# Mutating a minibinder against a RelE/ParE family toxin

The target was a type II toxin-antitoxin system RelE/ParE family toxin from Campylobacterales.

Target sequence: MVWNVEFVNEKAKSEFVELPQELLARGTRIIELLERKGNAVGEPHTKNIGDGLFEIRIKASNRIARSIYCYEVNKRIIVLLTFIKKSNKIPKNMLDLAKIKGF

Starting binder sequence: QNMRAYTEAKNGKLVLVIVLDGERHTFEFTRAEAIDLLRRIRGNPSLYSFFMSEARKHPELGISDQ

Here is the predicted structure of the unmutated complex.
Amino acid sequence: MVWNVEFVNEKAKSEFVELPQELLARGTRIIELLERKGNAVGEPHTKNIGDGLFEIRIKASNRIARSIYCYEVNKRIIVLLTFIKKSNKIPKNMLDLAKIKGF
Amino acid sequence: QNMRAYTEAKNGKLVLVIVLDGERHTFEFTRAEAIDLLRRIRGNPSLYSFFMSEARKHPELGISDQ
């Protein structure tokens, strides 16, 4: 049984396909796993991060990329955005932004 | 619960802000892209509700589920 992995728009697709080659290769393999197994994929490849969102954790060499996705009806997975993890430290001005609405 | 998300309105666009593992990431959606996103996630009620609630906070952007 096959899950359909889609990107929400062309920008989301570009973010993923423009990953550095090591990260792109790793991420592609995880997307293929999602296509085959859907919600049966779990750690270390995917994680529930709350509020209906999940992450694909793409680790290669000393870098980590993350793709954020959600589940839709009819075995659809929608990738919303992809980014490379920055440094471990939060700049001070970003700490003021940590006050956001919780649920 | 290591993820926080909210939106801002900037230059006529909806800006999704994701704070994950202490890092801030921003993603811009034009009005058309935001409407398309709402349509594509309609089958995920909690995420749909989140984006509808955030879009209503930025009425100048004219984003609706129509």

All structures and binding effects described here were predicted by computation, and none was measured at the bench.

## 1. I41Y

For the I41Y mutant, binding was expected to be weaker than that of the starting design, which remained the baseline. Ile41, in the binder's first helix, only grazed target Cys70 and Glu72. With tyrosine there, the binder could not be placed reliably, perhaps because the ring was too bulky.

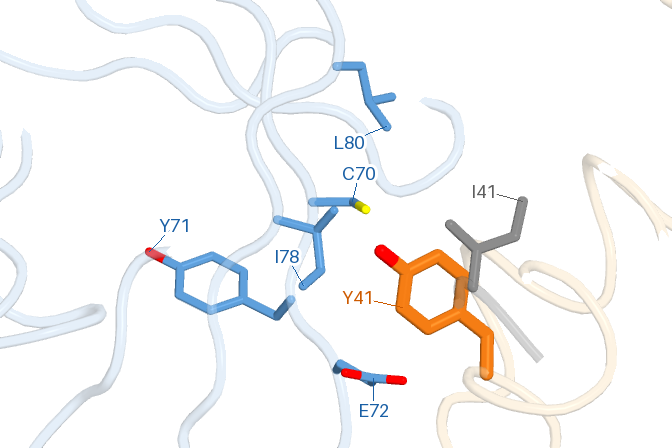
I41Y near target Cys70, Glu72 and Ile78, with the old side chain gray, the new one orange and target residues blue. In every panel, a dashed line is a polar contact in that particular model; the text goes by what most predictions agree on, which may be fewer bonds.

## 2. L20D

With L20D, the predicted binding outlook was far better. Leu20, on the binder's second strand, had rested against target Arg66. Aspartate instead met target Phe83 and formed a salt bridge with Lys85, suggesting that an acid suited this basic patch. The pose shifted too: binder Met3 gained target Glu55, Arg66 and Ile68, while binder Asp21 lost its bridge to Arg66. This mutant became the baseline.

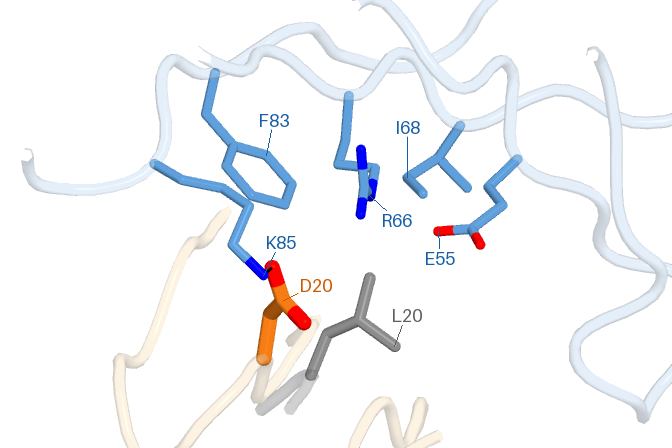
L20D beside target Arg66, Phe83 and Lys85.

## 3. D21L+F27Y

When D21L+F27Y was introduced, the modelled complex was weaker, and the baseline stood. Binder Asp21 had paired with target Lys85, which leucine could only lean against. On the binder's third strand, Tyr27 hydrogen-bonded to target Asn9 but gave up phenylalanine's contacts with Val8 and Leu81. Either loss could have been responsible.

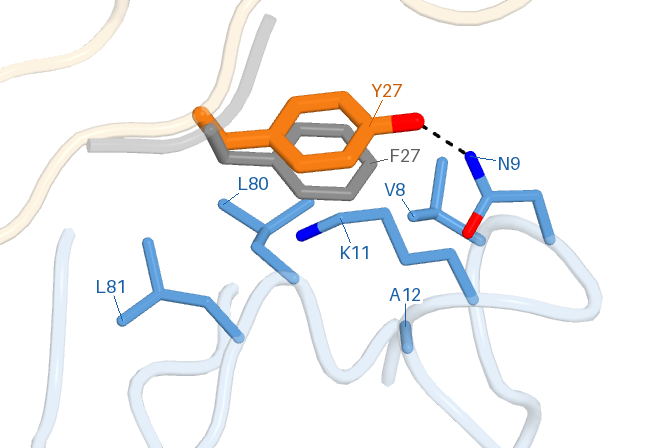
F27Y among target Val8, Asn9, Lys11 and Leu81.

## 4. M3F+D20K

Set against M3F+D20K, the baseline was predicted to remain much the better binder. No dependable pose emerged for the mutant. Lysine probably turned the attraction to target Lys85 into repulsion, although a rigid ring may also have fitted poorly where binder Met3 had lain across target Ile49 and Ile68.

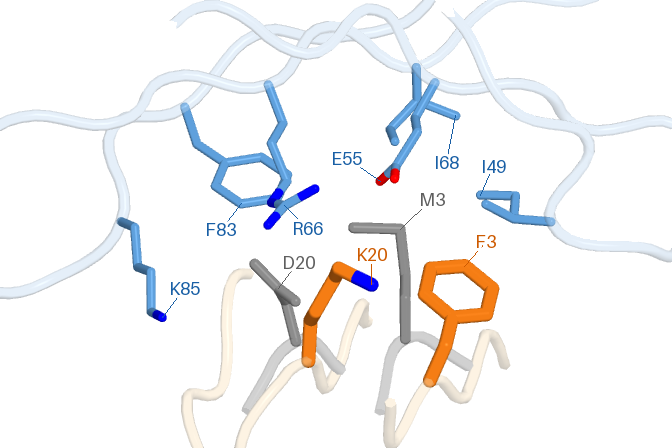
M3F+D20K with target Ile49, Arg66, Ile68 and Lys85.

## 5. S46A

The binder with S46A was predicted to bind about as avidly as the baseline, and was not kept. Ser46, in its second helix, only brushed target Asp51 and Gly52, and alanine still brushed Asp51. The hydroxyl apparently contributed little.

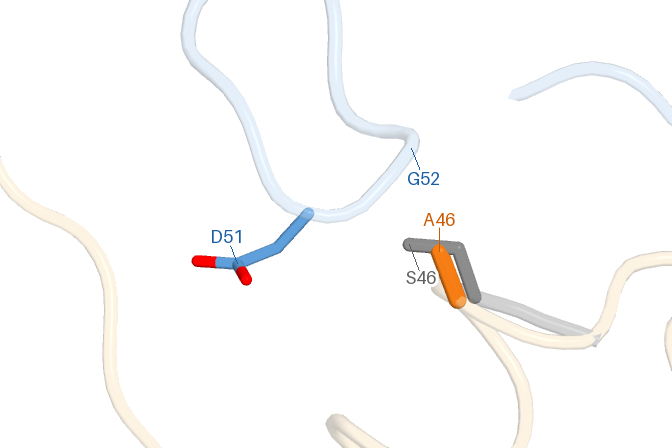
S46A next to target Asp51 and Gly52.

## 6. D20Q

D20Q was computed to leave the binder far less able to bind, so Asp20 stayed. Glutamine hydrogen-bonded to target Glu55 but lost both Phe83 and the Lys85 salt bridge, while binder Met3 slipped off target Glu55 and Arg66. A neutral polar group seemed no substitute for the charge.

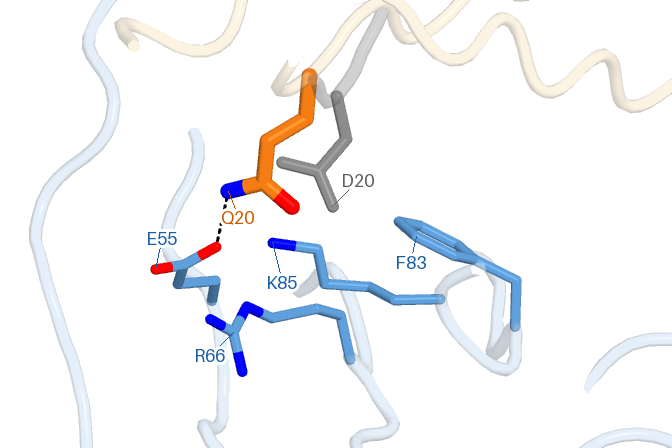
D20Q with target Glu55, Phe83 and Lys85.

## 7. E33Y+R40N+N44I

For E33Y+R40N+N44I, expected binding fell far below the baseline's, and the set was dropped. Binder Glu33 had hydrogen-bonded to target Asn9, whereas tyrosine lay against Val8. Binder Arg40 had bridged target Glu6 and Glu72; the short, neutral asparagine merely touched Glu72, as did the binder's new Ile44. Trading polar bonds for packing was plausibly costly, though no single mutation could be blamed.

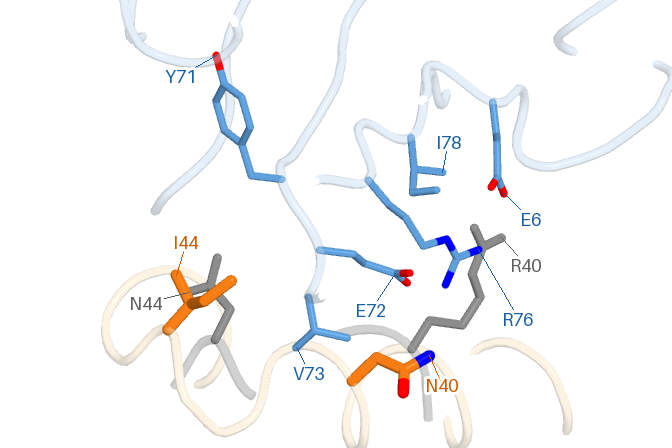
R40N+N44I near target Glu6, Tyr71, Glu72 and Ile78.

## 8. D20F

The predicted outlook for D20F was negative, leaving the baseline in place. In a shifted pose, the ring lay against target Ile64, Arg66, Phe83 and Lys85, while binder Ile18 lost target Ile68. This broad packing may explain why phenylalanine cost less than glutamine, but it apparently could not replace the salt bridge.

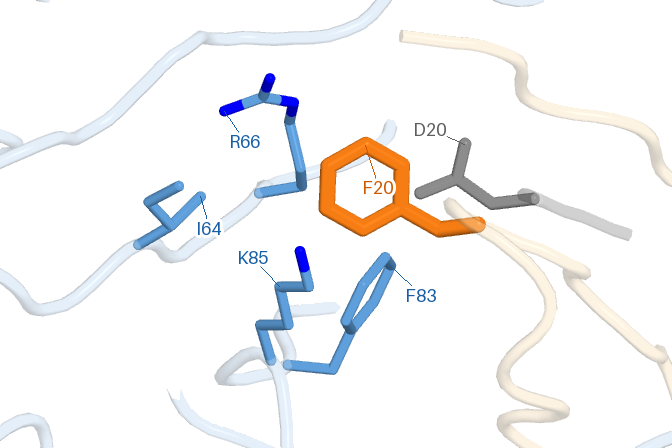
D20F among target Ile64, Arg66, Phe83 and Lys85.

## 9. M3I+D20E

When M3I+D20E went in, the modelled complex was about as tight as the baseline, which was retained. Binder Ile3 kept only target Ile49. Binder Glu20 preserved the bridge to target Lys85 and added one to Arg66, but approached the like-charged Glu55. Gains and losses may have cancelled.

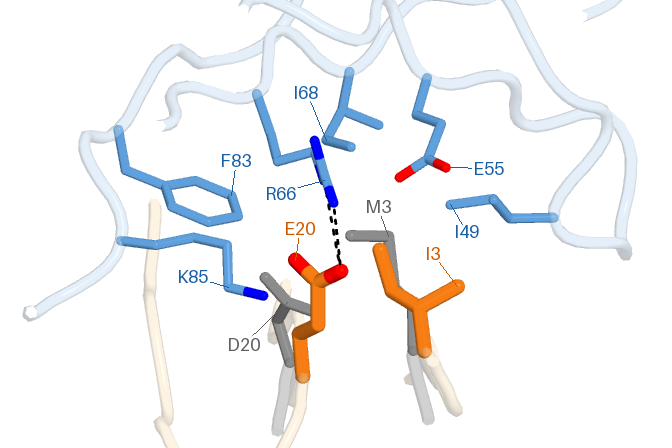
M3I+D20E with target Ile49, Glu55, Arg66 and Lys85.

## 10. M3W+H25D

Compared with M3W+H25D, the baseline remained the better predicted binder by a wide margin. Tryptophan kept only target Ile49 of methionine's partners, and binder Asp25 still touched target Phe83, though a carboxylate is probably a poorer partner for that ring than histidine. The pose shifted, pulling binder Leu16 and Ile18 off target Leu80, Leu81 and Phe83. New salt bridges elsewhere apparently could not compensate.

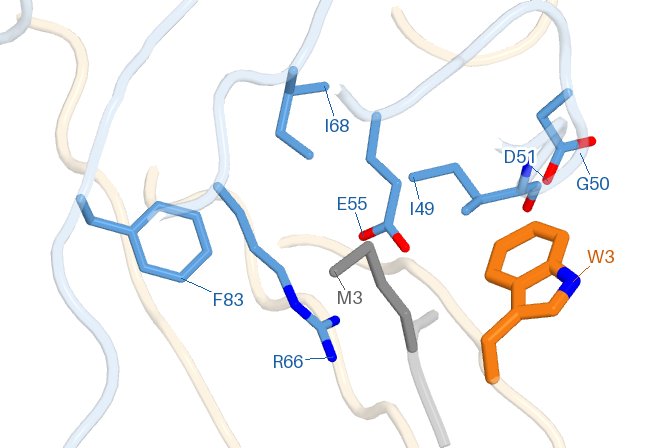
M3W near target Ile49, Glu55, Arg66 and Ile68.

## 11. Q1M+D20E+E33W

The binder with Q1M+D20E+E33W was expected to bind far less avidly and was set aside, with no trustworthy pose. Its Glu20 had been tolerated alongside M3I, and Gln1 scarcely reached target Lys47. Suspicion therefore fell on E33W, which removed a hydrogen-bond partner of target Asn9, but that mutation was not tested alone.

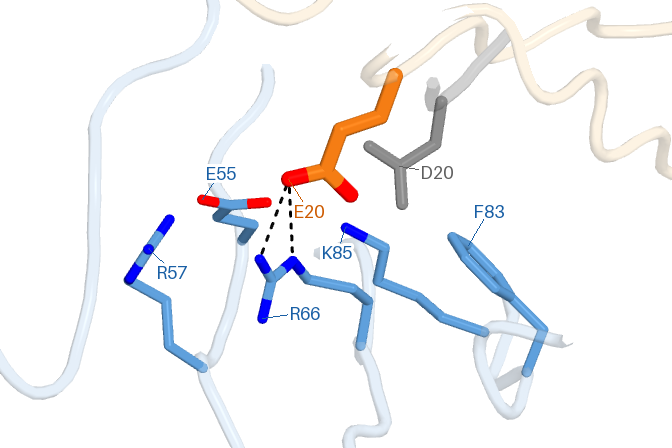
D20E near target Glu55, Arg66, Phe83 and Lys85.

## 12. L16K+H25N

L16K+H25N was predicted to leave the binder much less able to bind, and the baseline held. Binder Leu16 and His25 had covered target Leu80 and Phe83, respectively. The mutant had no convincing placement, possibly because lysine and asparagine matched that nonpolar surface badly.

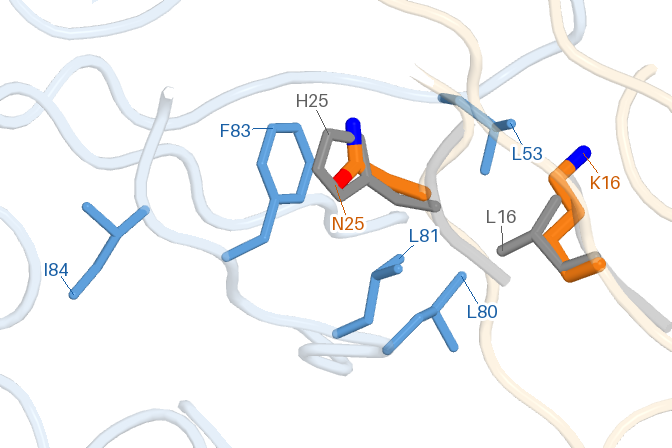
L16K+H25N laid onto the baseline's pose, with target Leu80, Leu81 and Phe83.

## 13. L16Q

For L16Q, binding was expected to be far weaker than the baseline's, so leucine stayed. Again the pose was uncertain. Even an uncharged polar residue was damaging on its own here, suggesting that binder position 16 needed hydrophobic contact around target Leu80.

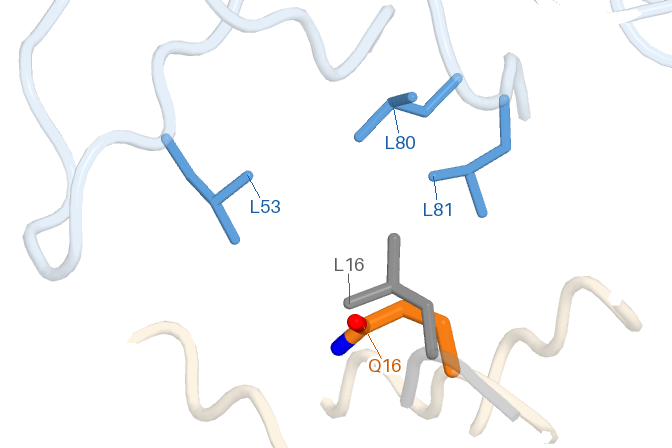
L16Q beside target Leu53, Leu80 and Leu81.

## 14. D20T+F27D+L37P

For D20T+F27D+L37P, the computed outlook was strongly negative, and nothing was carried forward. The binder lost the acid facing target Lys85, the ring against Val8 and Leu81, and a leucine against Leu80. Proline may also have distorted its first helix. Without a reliable pose or separate mutants, these effects could not be untangled.

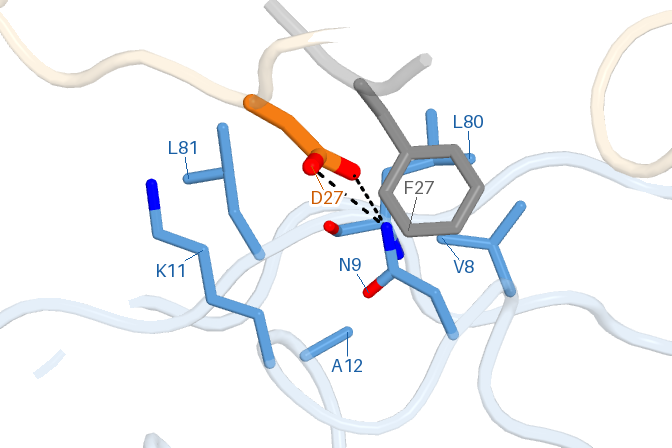
F27D among target Val8, Asn9, Lys11 and Leu81.

## 15. R40L+I41V+L47A

When R40L+I41V+L47A was introduced, the modelled complex was tighter, giving a new baseline. Binder Leu40 traded salt bridges with target Glu6 and Glu72 for contact with Val8. Binder Val41 settled onto target Cys70, which binder Ala47 also touched, though without leucine's reach to Gly52 and Leu53. Binder Asp20 gained a bridge to target Arg66. Smaller side chains may have let the helices sit better, but the contacts gave no clear explanation.

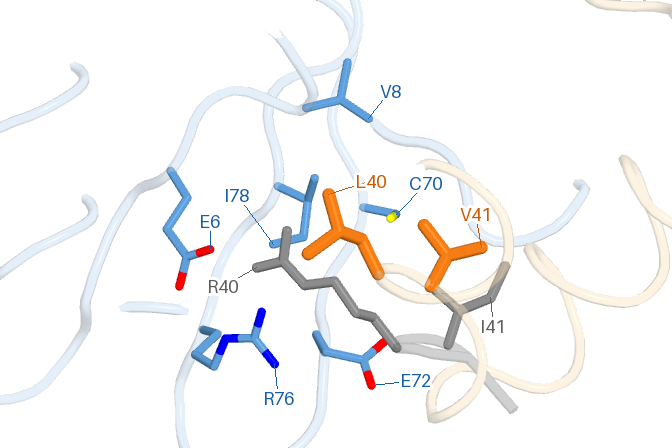
R40L+I41V with target Glu6, Val8, Cys70 and Glu72.

## 16. Q1E+D36E+L40R

With Q1E+D36E+L40R, the baseline was roughly matched in predicted binding and kept its place. Binder Glu1 and Glu36 hardly reached the target. The restored Arg40 bridged target Glu6 and hydrogen-bonded to the backbone of Phe7 and Val8, but came near Arg76. That repulsion, with packing lost by binder Ile18 and Phe27, may have offset the gains.

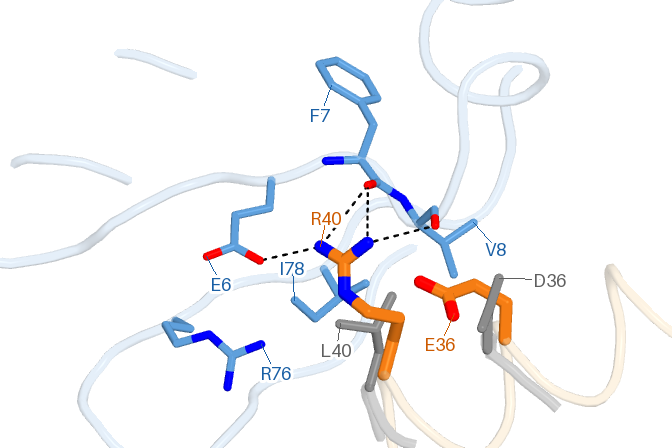
D36E+L40R near target Glu6, Phe7, Val8 and Arg76.

## 17. F27N+L40R

The binder with F27N+L40R was predicted to bind more avidly than the baseline, and both mutations were kept. Its Phe27 had lain against target Glu15, Leu81 and Phe83. Asparagine retained Leu81, touched Lys11, and hydrogen-bonded to Asn9 and the Leu80 backbone. The flanking binder residues, Thr26 and Glu28, gained backbone hydrogen bonds to target Lys11 and Asn9, while binder Arg40 bridged target Glu6 and met Glu72 and Ile78. Arginine had brought no net gain in the previous mutant, which pointed toward the asparagine network without isolating it.

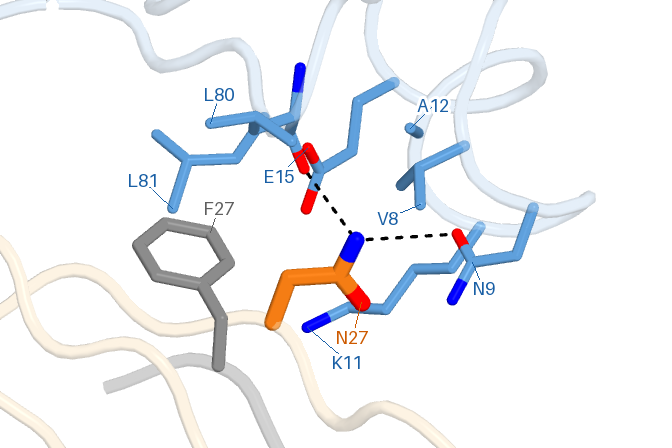
F27N among target Asn9, Lys11, Leu80 and Leu81.

## What the predictions favored

The best design carried L20D+F27N+I41V+L47A relative to the start. It was predicted to bind far better, with a confidently modelled interface.

Final binder sequence: QNMRAYTEAKNGKLVLVIVDDGERHTNEFTRAEAIDLLRRVRGNPSAYSFFMSEARKHPELGISDQ

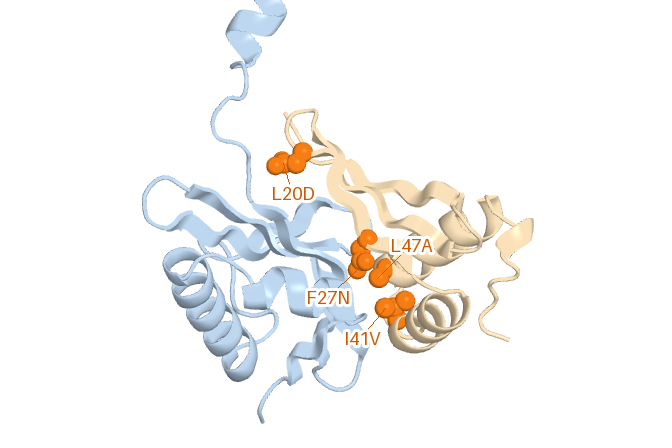
The final complex, with the target pale blue, the binder pale orange and side chains differing from the start as orange spheres.

The predictions favored a nonpolar center, with binder Leu16, Ile18, Leu37 and Phe51 covering target Leu53, Ile68, Ile78, Leu80 and Leu81. Binder Met3 on target Ile49 and binder His25 on target Phe83 extended that packing.

Around it, the clearest preference was for an acid at binder position 20, facing target Lys85 alongside binder Asp21. Combined mutations supported, less directly, a compact hydrogen-bonding residue at 27 and smaller side chains at 41 and 47. Position 40 accommodated either leucine or an arginine reaching target Glu6.

The changes to avoid in the binder were a polar residue at 16, loss of the negative charge at 20 and a bulky ring at 41. Aromatics at 3 or 33 and proline at 37 also looked unfavorable, though they were seen only in combination.